# Antibody Fv variants against 4-oxalocrotonate tautomerase

The starting design is an antibody Fv with no reliably predicted position on its target, 4-oxalocrotonate tautomerase. All structures and outcomes here are computed predictions, untested by experiment.

Target sequence: MAQIKIYGVREQLNPVKEQLSEVIHSCVVDAFELPADKKFHRFFPMSREDFRFPDGRTDRYTVIEISIFEGRTVEAKKQLIRLLFERIQHTLHVSSQDVEITIFETPQHNWGIRGLPGDELALGYKVNI

Starting design: VH: EVQLVQSGAEVKKPGSSVKVSCKASGYSFKSARYSWVRQAPGQGLEWMGVIIPILNLTNYAQKFQGRVTITADESTSTAYMELSSLRSEDTAVYYCARNGEGSSRNLAYWGQGTLVTVSS VL: NFMLTQPHSVSESPGKTVTISCTRSSGSITDQTVQWYQQRPGSAPTTVIYEDSKRPSGVPDRFSGSIDSSSNSASLTISGLKTEDEADYYCQSRDIINQPIVFGGGTKLTVL

Folding the sequences together gives this model.
Amino acid sequence: MAQIKIYGVREQLNPVKEQLSEVIHSCVVDAFELPADKKFHRFFPMSREDFRFPDGRTDRYTVIEISIFEGRTVEAKKQLIRLLFERIQHTLHVSSQDVEITIFETPQHNWGIRGLPGDELALGYKVNI
Amino acid sequence: EVQLVQSGAEVKKPGSSVKVSCKASGYSFKSARYSWVRQAPGQGLEWMGVIIPILNLTNYAQKFQGRVTITADESTSTAYMELSSLRSEDTAVYYCARNGEGSSRNLAYWGQGTLVTVSS
Amino acid sequence: NFMLTQPHSVSESPGKTVTISCTRSSGSITDQTVQWYQQRPGSAPTTVIYEDSKRPSGVPDRFSGSIDSSSNSASLTISGLKTEDEADYYCQSRDIINQPIVFGGGTKLTVL
């Protein structure tokens, strides 16, 4: 399970959100071997006055917050981060200086999915790779 | 039914290029992943690279970096692999393969293969 | 960068069981899932095991896959061998760092 929030300036984020969703999901699939059809993305287009960032960033500044089950290897999480920078730049031409990423890990029993605690759920994919 | 139909066998001279096509049937061409895998006579399988057509993203095996180009044409549902600067050791059967539903690692569907012979 | 090493050939009699090993040279075999392909002469490969131990629809349950982390290897086990199982078998995994698909060298199974 990967629940992803994407924040950016409305005028820059809205035109690209479908393509950005595909890029982000391709990275999660490749780093974590998640199913190709398990896409859980929420876009937060914000006014410029509500989305503050330091000098050296542009209006293309994008924040990505990724919530996952605990247990992925350090190597897999680092690879997710590298793929995100690489593919966002390749496909959307957003510089790595304008992208910031945070991964949040939570134990399976702290998730509620389809009416159950996450550790009581039968999953069709590995969660410790 | 998903089917992958490849172009016919080719005979090439050293130093030339070859471009093999792979026409996919089915409704999800652009969202799938297409790998190219070759097999020299009597040898094992060798992965060359992959394309994700919806993102126009490619990833090539290091051995073929600089010689291989993988492209896709969404309007014809066709993937292409071009290998340049051909040598005699490039003589092989070239396969296209598509990932299975729900897995990017499983090469679930394979084309029939295209024999490329490089001889002087 | 890693290699997958398979025995070059194995043989066994009809009705018996054979196990084909696939050993990863560096990093852990558990880092990425392992797939197994069967290739009959003159044909394209077909998947017999994916995601370590899952069988595609139509693959008999006498085909099974397993992982042994202590030997850093995967295994394909074929029980109740039939002459139609005579083929080349390839294991496959992926390098997480460089993202390439990696095939094992292949194993020729002879059913005598």

Numbering runs sequentially along each chain, without an antibody numbering scheme. Each variant is made from the current lead, the best design so far, and compared with it.

## 1. Heavy-chain Asn56→Asp and light-chain Thr33→Ser

Q: Heavy-chain Asn56→Asp adds a negative charge to CDR-H2, and light-chain Thr33→Ser removes a methyl group from CDR-L1. Neither original residue has contacts that can be assigned. What happens?

A: Predicted affinity decreases, and the starting design remains the current lead. The variant also lacks a dependable placement, so contacts cannot explain the result.

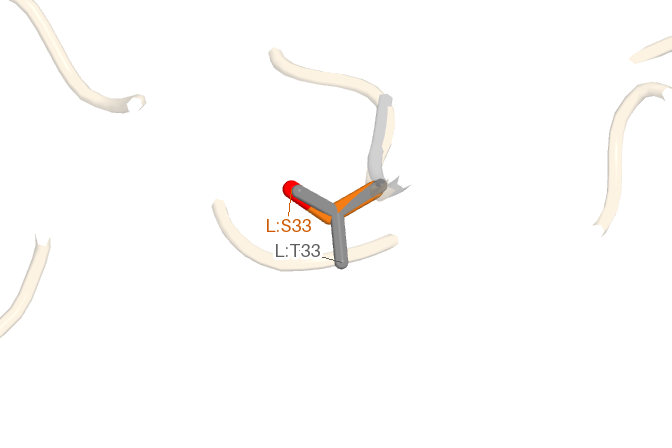
Light-chain Thr33→Ser in an overlay, with the old side chain gray and the new one orange; target residues, blue in close-ups, are too distant to appear here. Here and below, any dashes link polar atoms that lie close in one sampled model; the discussion ignores those that don't recur across predictions.

## 2. Heavy-chain Gly102→Thr and light-chain Ile96→Leu

Q: Heavy-chain Gly102→Thr adds a side chain in CDR-H3, while light-chain Ile96→Leu reshapes one in CDR-L3. With no known contacts for either old residue, how does the pair fare?

A: By the model, this variant is more likely to bind, and it becomes the current lead. It adopts a defined position, with light-chain Leu96 resting against target Ala31, Glu75, Ala76 and Gln79 and hydrogen bonding through its backbone to Gln79. Heavy-chain Thr102 grazes target Pro35, Ala36 and Asp37. Leucine may fit the helical surface better, and threonine may stiffen its loop, but their effects cannot be separated.

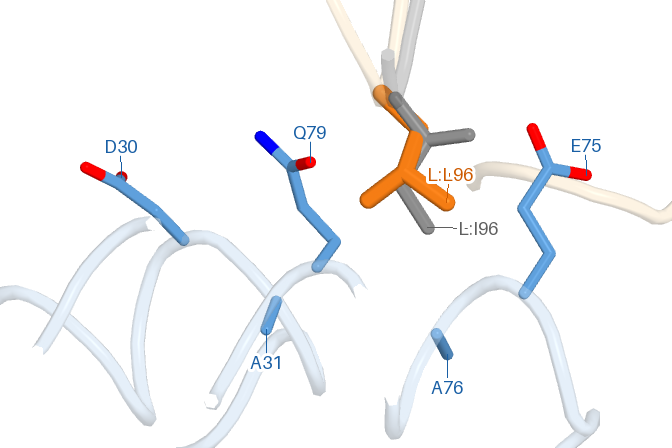
Light-chain Ile96→Leu with target Asp30, Ala31, Glu75, Ala76 and Gln79.

## 3. Heavy-chain Thr102→Trp

Q: Heavy-chain Thr102 lightly brushes the target loop from Pro35 to Asp37. What does Thr102→Trp do?

A: Predicted affinity decreases sharply, so threonine stays. The Fv no longer has a convincing placement, probably because the indole ring is too bulky for the space beside this loop.

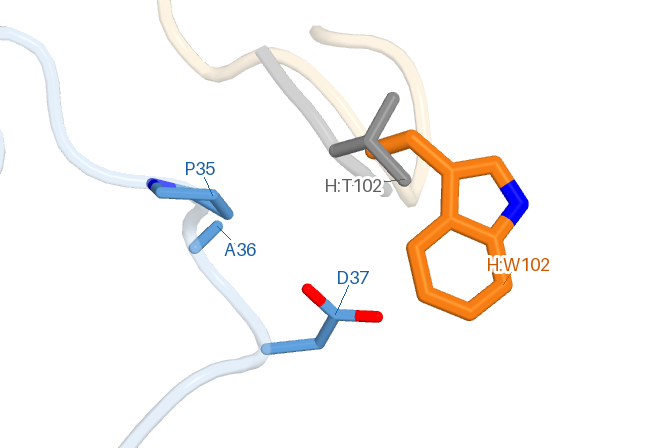
Heavy-chain Thr102→Trp, laid onto the earlier pose, with target Pro35, Ala36 and Asp37.

## 4. Heavy-chain Arg33→Lys and Glu101→Asn

Q: Heavy-chain Arg33, in CDR-H1, forms a salt bridge with target Asp30 and lies near the like charge of target Arg87. Heavy-chain Glu101, in CDR-H3, skims target Ala36 and Asp37. What follows from Arg33→Lys with Glu101→Asn?

A: The model finds the variant far less likely to bind, and neither substitution is kept. Its position becomes uncertain. Lysine preserves the charge but may lack arginine's reach toward Asp30, though losing the glutamate could also matter.

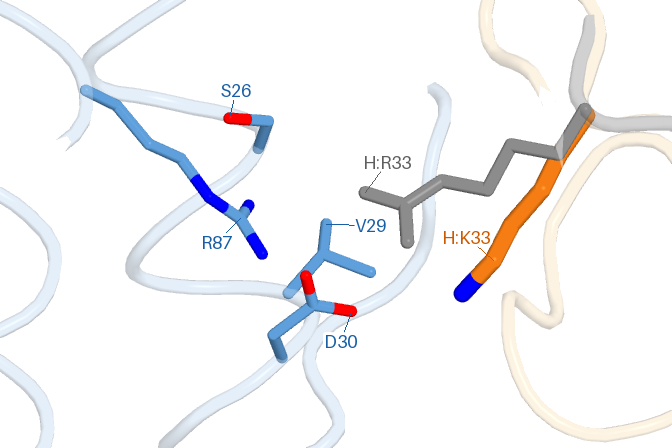
Heavy-chain Arg33→Lys, laid onto the earlier pose, with target Ser26, Val29, Asp30 and Arg87.

## 5. Heavy-chain Arg33→Tyr and light-chain Thr33→Trp

Q: Heavy-chain Arg33→Tyr replaces a partner of target Asp30. Light-chain Thr33→Trp replaces a residue that lies against target Glu33 and hydrogen bonds to it through both backbone and side chain. How do the two aromatics do?

A: There is a large decrease in predicted affinity, and the current lead stands. No clear arrangement emerges. The loss of a salt bridge, or a large ring in place of a small hydrogen-bonding group, could be responsible.

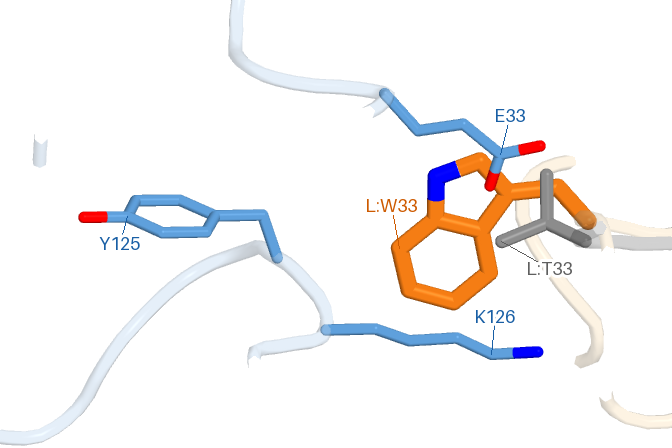
Light-chain Thr33→Trp with target Glu33, Tyr125 and Lys126.

## 6. Heavy-chain Arg33→Ile and light-chain Ile97→Arg

Q: Heavy-chain Arg33 pairs with target Asp30, and the backbone of light-chain Ile97, in CDR-L3, hydrogen bonds to target Gln79. What is the effect of Arg33→Ile with Ile97→Arg?

A: Binding is much less likely, by the model, and the variant is set aside. It cannot be placed with confidence. Isoleucine offers Asp30 no charge, and the new arginine may be repelled by the target helix bearing Arg82 and Arg87; either could explain the loss.

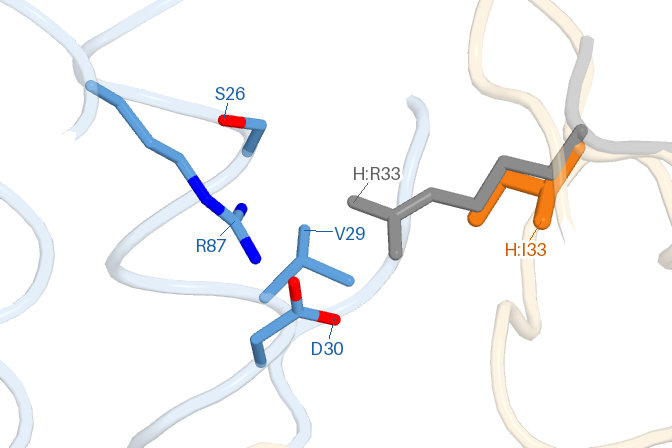
Heavy-chain Arg33→Ile, laid onto the earlier pose, with target Ser26, Val29, Asp30 and Arg87.

## 7. Heavy-chain Ser104→Ala

Q: Heavy-chain Ser104, in CDR-H3, makes glancing contact with target Val29 and Asp30. What happens when Ser104→Ala removes its hydroxyl?

A: Predicted affinity increases greatly, making this the current lead. Ala104 only brushes target Val29 and Ala36, but elsewhere light-chain Thr33 now meets target Lys126, and light-chain Lys54 meets target Gly124. Shedding a poorly satisfied hydroxyl may let the whole Fv settle more closely.

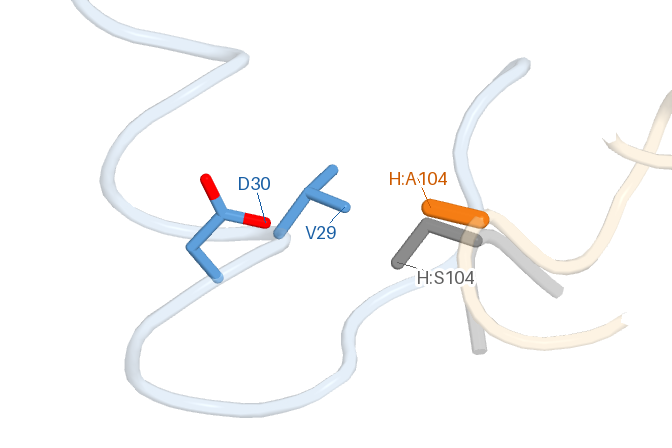
Heavy-chain Ser104→Ala with target Val29 and Asp30.

## 8. Heavy-chain Leu55→Ile and light-chain Gln99→Asn

Q: Heavy-chain Leu55, in CDR-H2, rests on target Glu22 and Val23, its backbone hydrogen bonding to Thr91. Light-chain Gln99, in CDR-L3, lies against target Asp30 and Leu83 and hydrogen bonds to Arg87. What do Leu55→Ile and Gln99→Asn change?

A: Predicted affinity stays about level, and the current lead is retained. Ile55 preserves leucine's contacts, while the shorter Asn99 hardly reaches target Asp30 and Arg87. Light-chain Thr33 and Leu96 lose their packing against target Lys126 and Ala76, respectively. These lost contacts appear to contribute little.

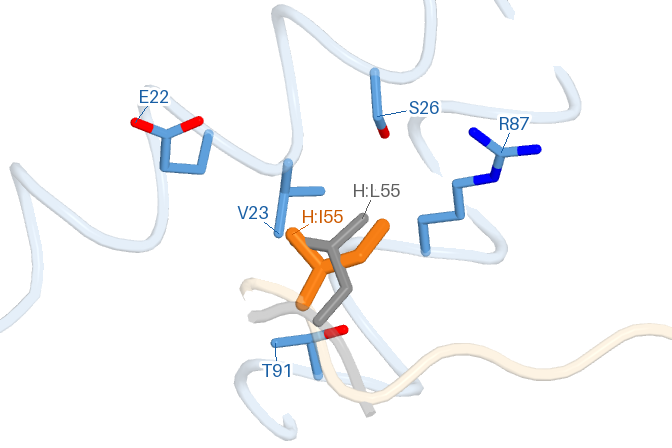
Heavy-chain Leu55→Ile with target Glu22, Val23, Ser26, Arg87 and Thr91.

## 9. Light-chain Ile97→Arg and Gln99→Tyr

Q: Light-chain Ile97 now packs against target Gln79 as well as hydrogen bonding to it, and light-chain Gln99 contacts target Asp30, Leu83 and Arg87. How does Ile97→Arg with Gln99→Tyr compare?

A: Predicted affinity decreases steeply, and both substitutions are dropped. The Fv loses its defined position, as in the other variant with Arg97. That casts suspicion on the arginine, although tyrosine may also crowd the target helices.

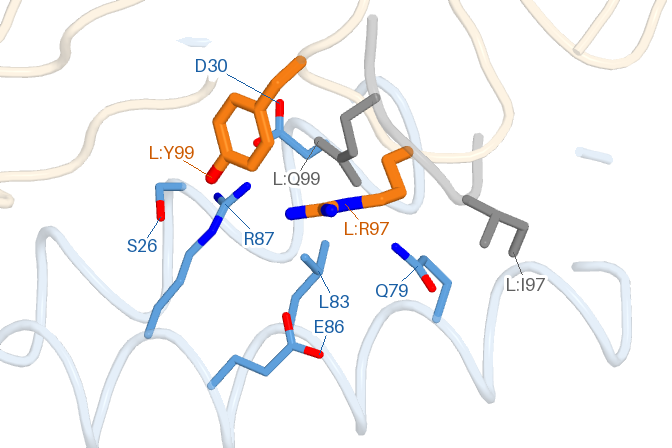
Light-chain Gln99→Tyr and Ile97→Arg, laid onto the earlier pose, with target residues including Asp30, Gln79, Leu83 and Arg87.

## 10. Heavy-chain Leu55→Asp and light-chain Asp52→Arg

Q: Heavy-chain Leu55 covers target Glu22 and Val23, while light-chain Asp52, in CDR-L2, forms a salt bridge with target Lys126. What comes of Leu55→Asp and Asp52→Arg?

A: By the model, the variant is far less likely to bind, leaving the current lead in place. Its placement is unresolved. Repulsion is plausible at both sites, since the earlier arrangement would put an acid beside Glu22 and a base beside Lys126.

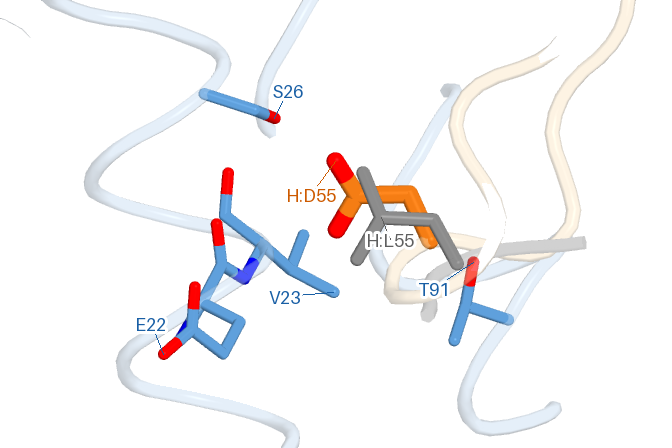
Heavy-chain Leu55→Asp, laid onto the earlier pose, with target Glu22, Val23, Ser26 and Thr91.

## 11. Heavy-chain Arg105→Ala and light-chain Asp31→Glu

Q: Heavy-chain Arg105, in CDR-H3, packs and forms salt bridges with target Asp30 and Glu33, and hydrogen bonds to the backbone of Val29 and Asp30. Light-chain Asp31, in CDR-L1, grazes target Glu33 and Ile129. What do Arg105→Ala and Asp31→Glu bring?

A: Predicted affinity increases, and both pass into the current lead. Ala105 scarcely meets target Glu33, and Glu31 sits near the like charge of target Glu75. Light-chain Thr33 loses its packing with target Lys126, and light-chain Gln99 its packing with Leu83 and hydrogen bond to Arg87. However, light-chain Arg94 gains a salt bridge to target Glu33. Two arginines may have been competing for one acidic patch, but the contacts do not fully explain the gain.

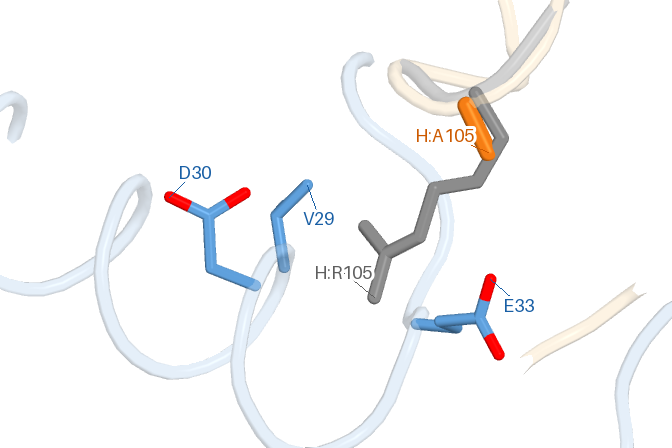
Heavy-chain Arg105→Ala with target Val29, Asp30 and Glu33.

## 12. Light-chain Glu31→Lys and Leu96→Gly

Q: Light-chain Glu31→Lys reverses the charge near target Glu75, and light-chain Leu96→Gly removes the side chain touching target Ala31, Glu75, Ala76 and Gln79. What is the net effect?

A: The current lead holds, as predicted affinity decreases greatly. Lys31 only skims target Glu33, Lys126 and Ile129, and Gly96 just reaches target Asp30. New contacts form elsewhere with target Gln19, Asp37 and Lys126, but light-chain Arg94 loses its bridge to Glu33. Lost leucine packing and a looser loop are likely causes, though the lysine may contribute.

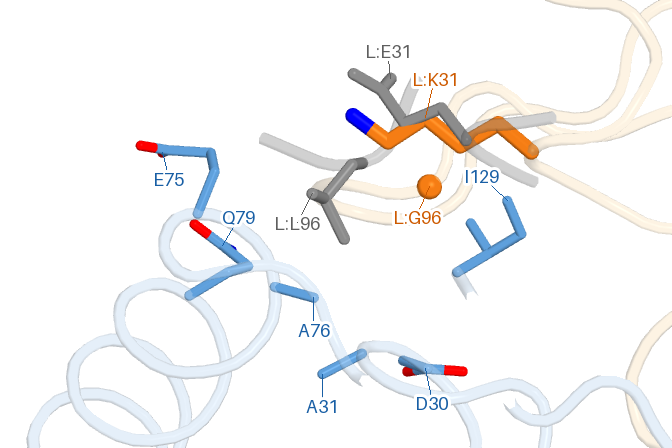
Light-chain Leu96→Gly and Glu31→Lys with target Asp30, Ala31, Glu75, Ala76, Gln79 and Ile129.

## 13. Light-chain Arg94→Lys and Pro100→Ala

Q: In CDR-L3, light-chain Arg94 forms salt bridges with target Asp30 and Glu33, while light-chain Pro100 has no lasting target contact. How do Arg94→Lys and Pro100→Ala fare?

A: The model rates this variant more likely to bind, and it becomes the current lead. Lys94 engages target Asp30 through a salt bridge and a hydrogen bond to that residue's backbone. Ala100 still makes no consistent contact, and heavy-chain Thr102 gains packing against target Asp37. Lysine may suit Asp30 better, or removing proline may relax the loop.

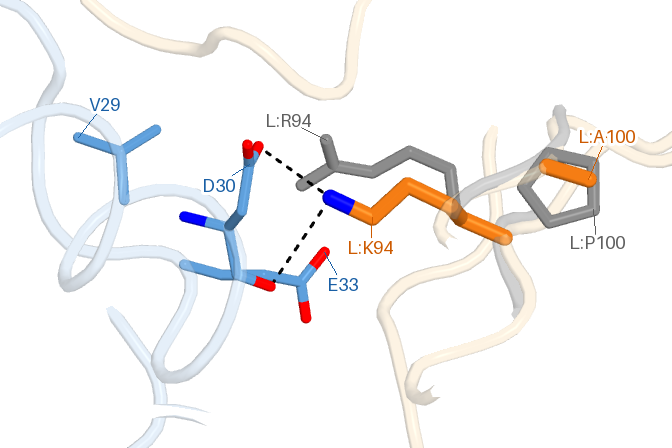
Light-chain Arg94→Lys and Pro100→Ala with target Val29, Asp30 and Glu33.

## 14. Heavy-chain Asn56→Ser

Q: Heavy-chain Asn56 hydrogen bonds through its backbone to target His90. What does Asn56→Ser do?

A: Predicted affinity is essentially unchanged, and asparagine stays. Serine makes the same bond, presumably because either small, neutral side chain supports this backbone shape.

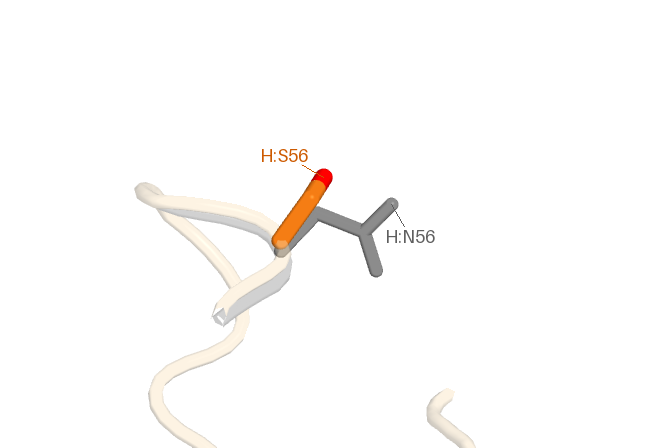
Heavy-chain Asn56→Ser, with no target residue near enough to be drawn.

## 15. Heavy-chain Arg33→Pro and Ile54→Pro

Q: Heavy-chain Arg33 still pairs with target Asp30 near Arg87, and heavy-chain Ile54, in CDR-H2, leans on target Glu22. What results from Arg33→Pro with Ile54→Pro?

A: Binding becomes far less likely, by the model, and neither proline is kept. The Fv has no settled position. The salt bridge can no longer form, and proline may distort either loop.

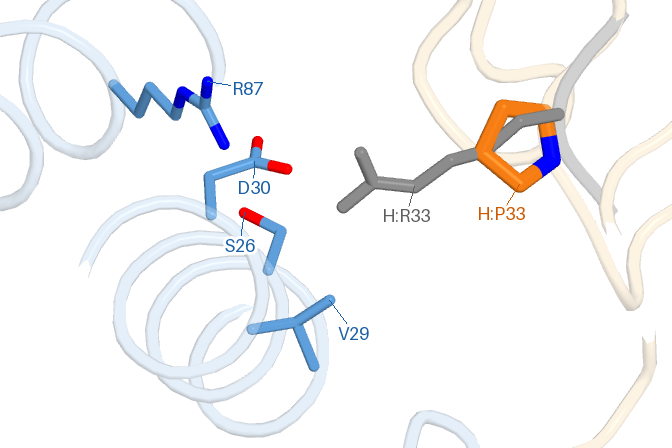
Heavy-chain Arg33→Pro, laid onto the earlier pose, with target Ser26, Val29, Asp30 and Arg87.

## The best design and what the target wants

Variant 13 is the best overall, with a confidently modelled interface and far higher predicted affinity than the start. It carries heavy-chain Gly102→Thr, Ser104→Ala and Arg105→Ala, and light-chain Asp31→Glu, Arg94→Lys, Ile96→Leu and Pro100→Ala.

Final design: VH: EVQLVQSGAEVKKPGSSVKVSCKASGYSFKSARYSWVRQAPGQGLEWMGVIIPILNLTNYAQKFQGRVTITADESTSTAYMELSSLRSEDTAVYYCARNGETSAANLAYWGQGTLVTVSS VL: NFMLTQPHSVSESPGKTVTISCTRSSGSITEQTVQWYQQRPGSAPTTVIYEDSKRPSGVPDRFSGSIDSSSNSASLTISGLKTEDEADYYCQSKDLINQAIVFGGGTKLTVL

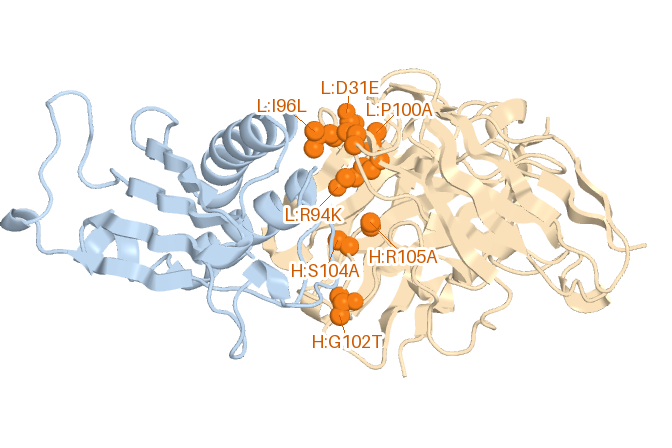
The whole final complex, with the target pale blue, the binder pale orange and side chains that differ from the start as orange spheres.

The predictions favor well-placed complementary charges: heavy-chain Arg33 and light-chain Lys94 at target Asp30, and light-chain Asp52 at target Lys126. A small hydrogen-bonding residue, light-chain Thr33, suits target Glu33. Aliphatic side chains cover the helices, with light-chain Leu96 and Ile97 around target Gln79, heavy-chain Ile54 and Leu55 at target Glu22, and heavy-chain Leu57 at target Arg87 and His90. Small residues are favored at heavy-chain positions 102, 104 and 105, most clearly alanine at 104.

The predictions disfavor tryptophan at heavy-chain 102. On the less certain evidence of paired substitutions, they also disfavor replacing heavy-chain Arg33, putting charges at heavy-chain 55 or light-chain 97, reversing light-chain Asp52, adding bulk at light-chain 33 and stripping the side chain from light-chain Leu96.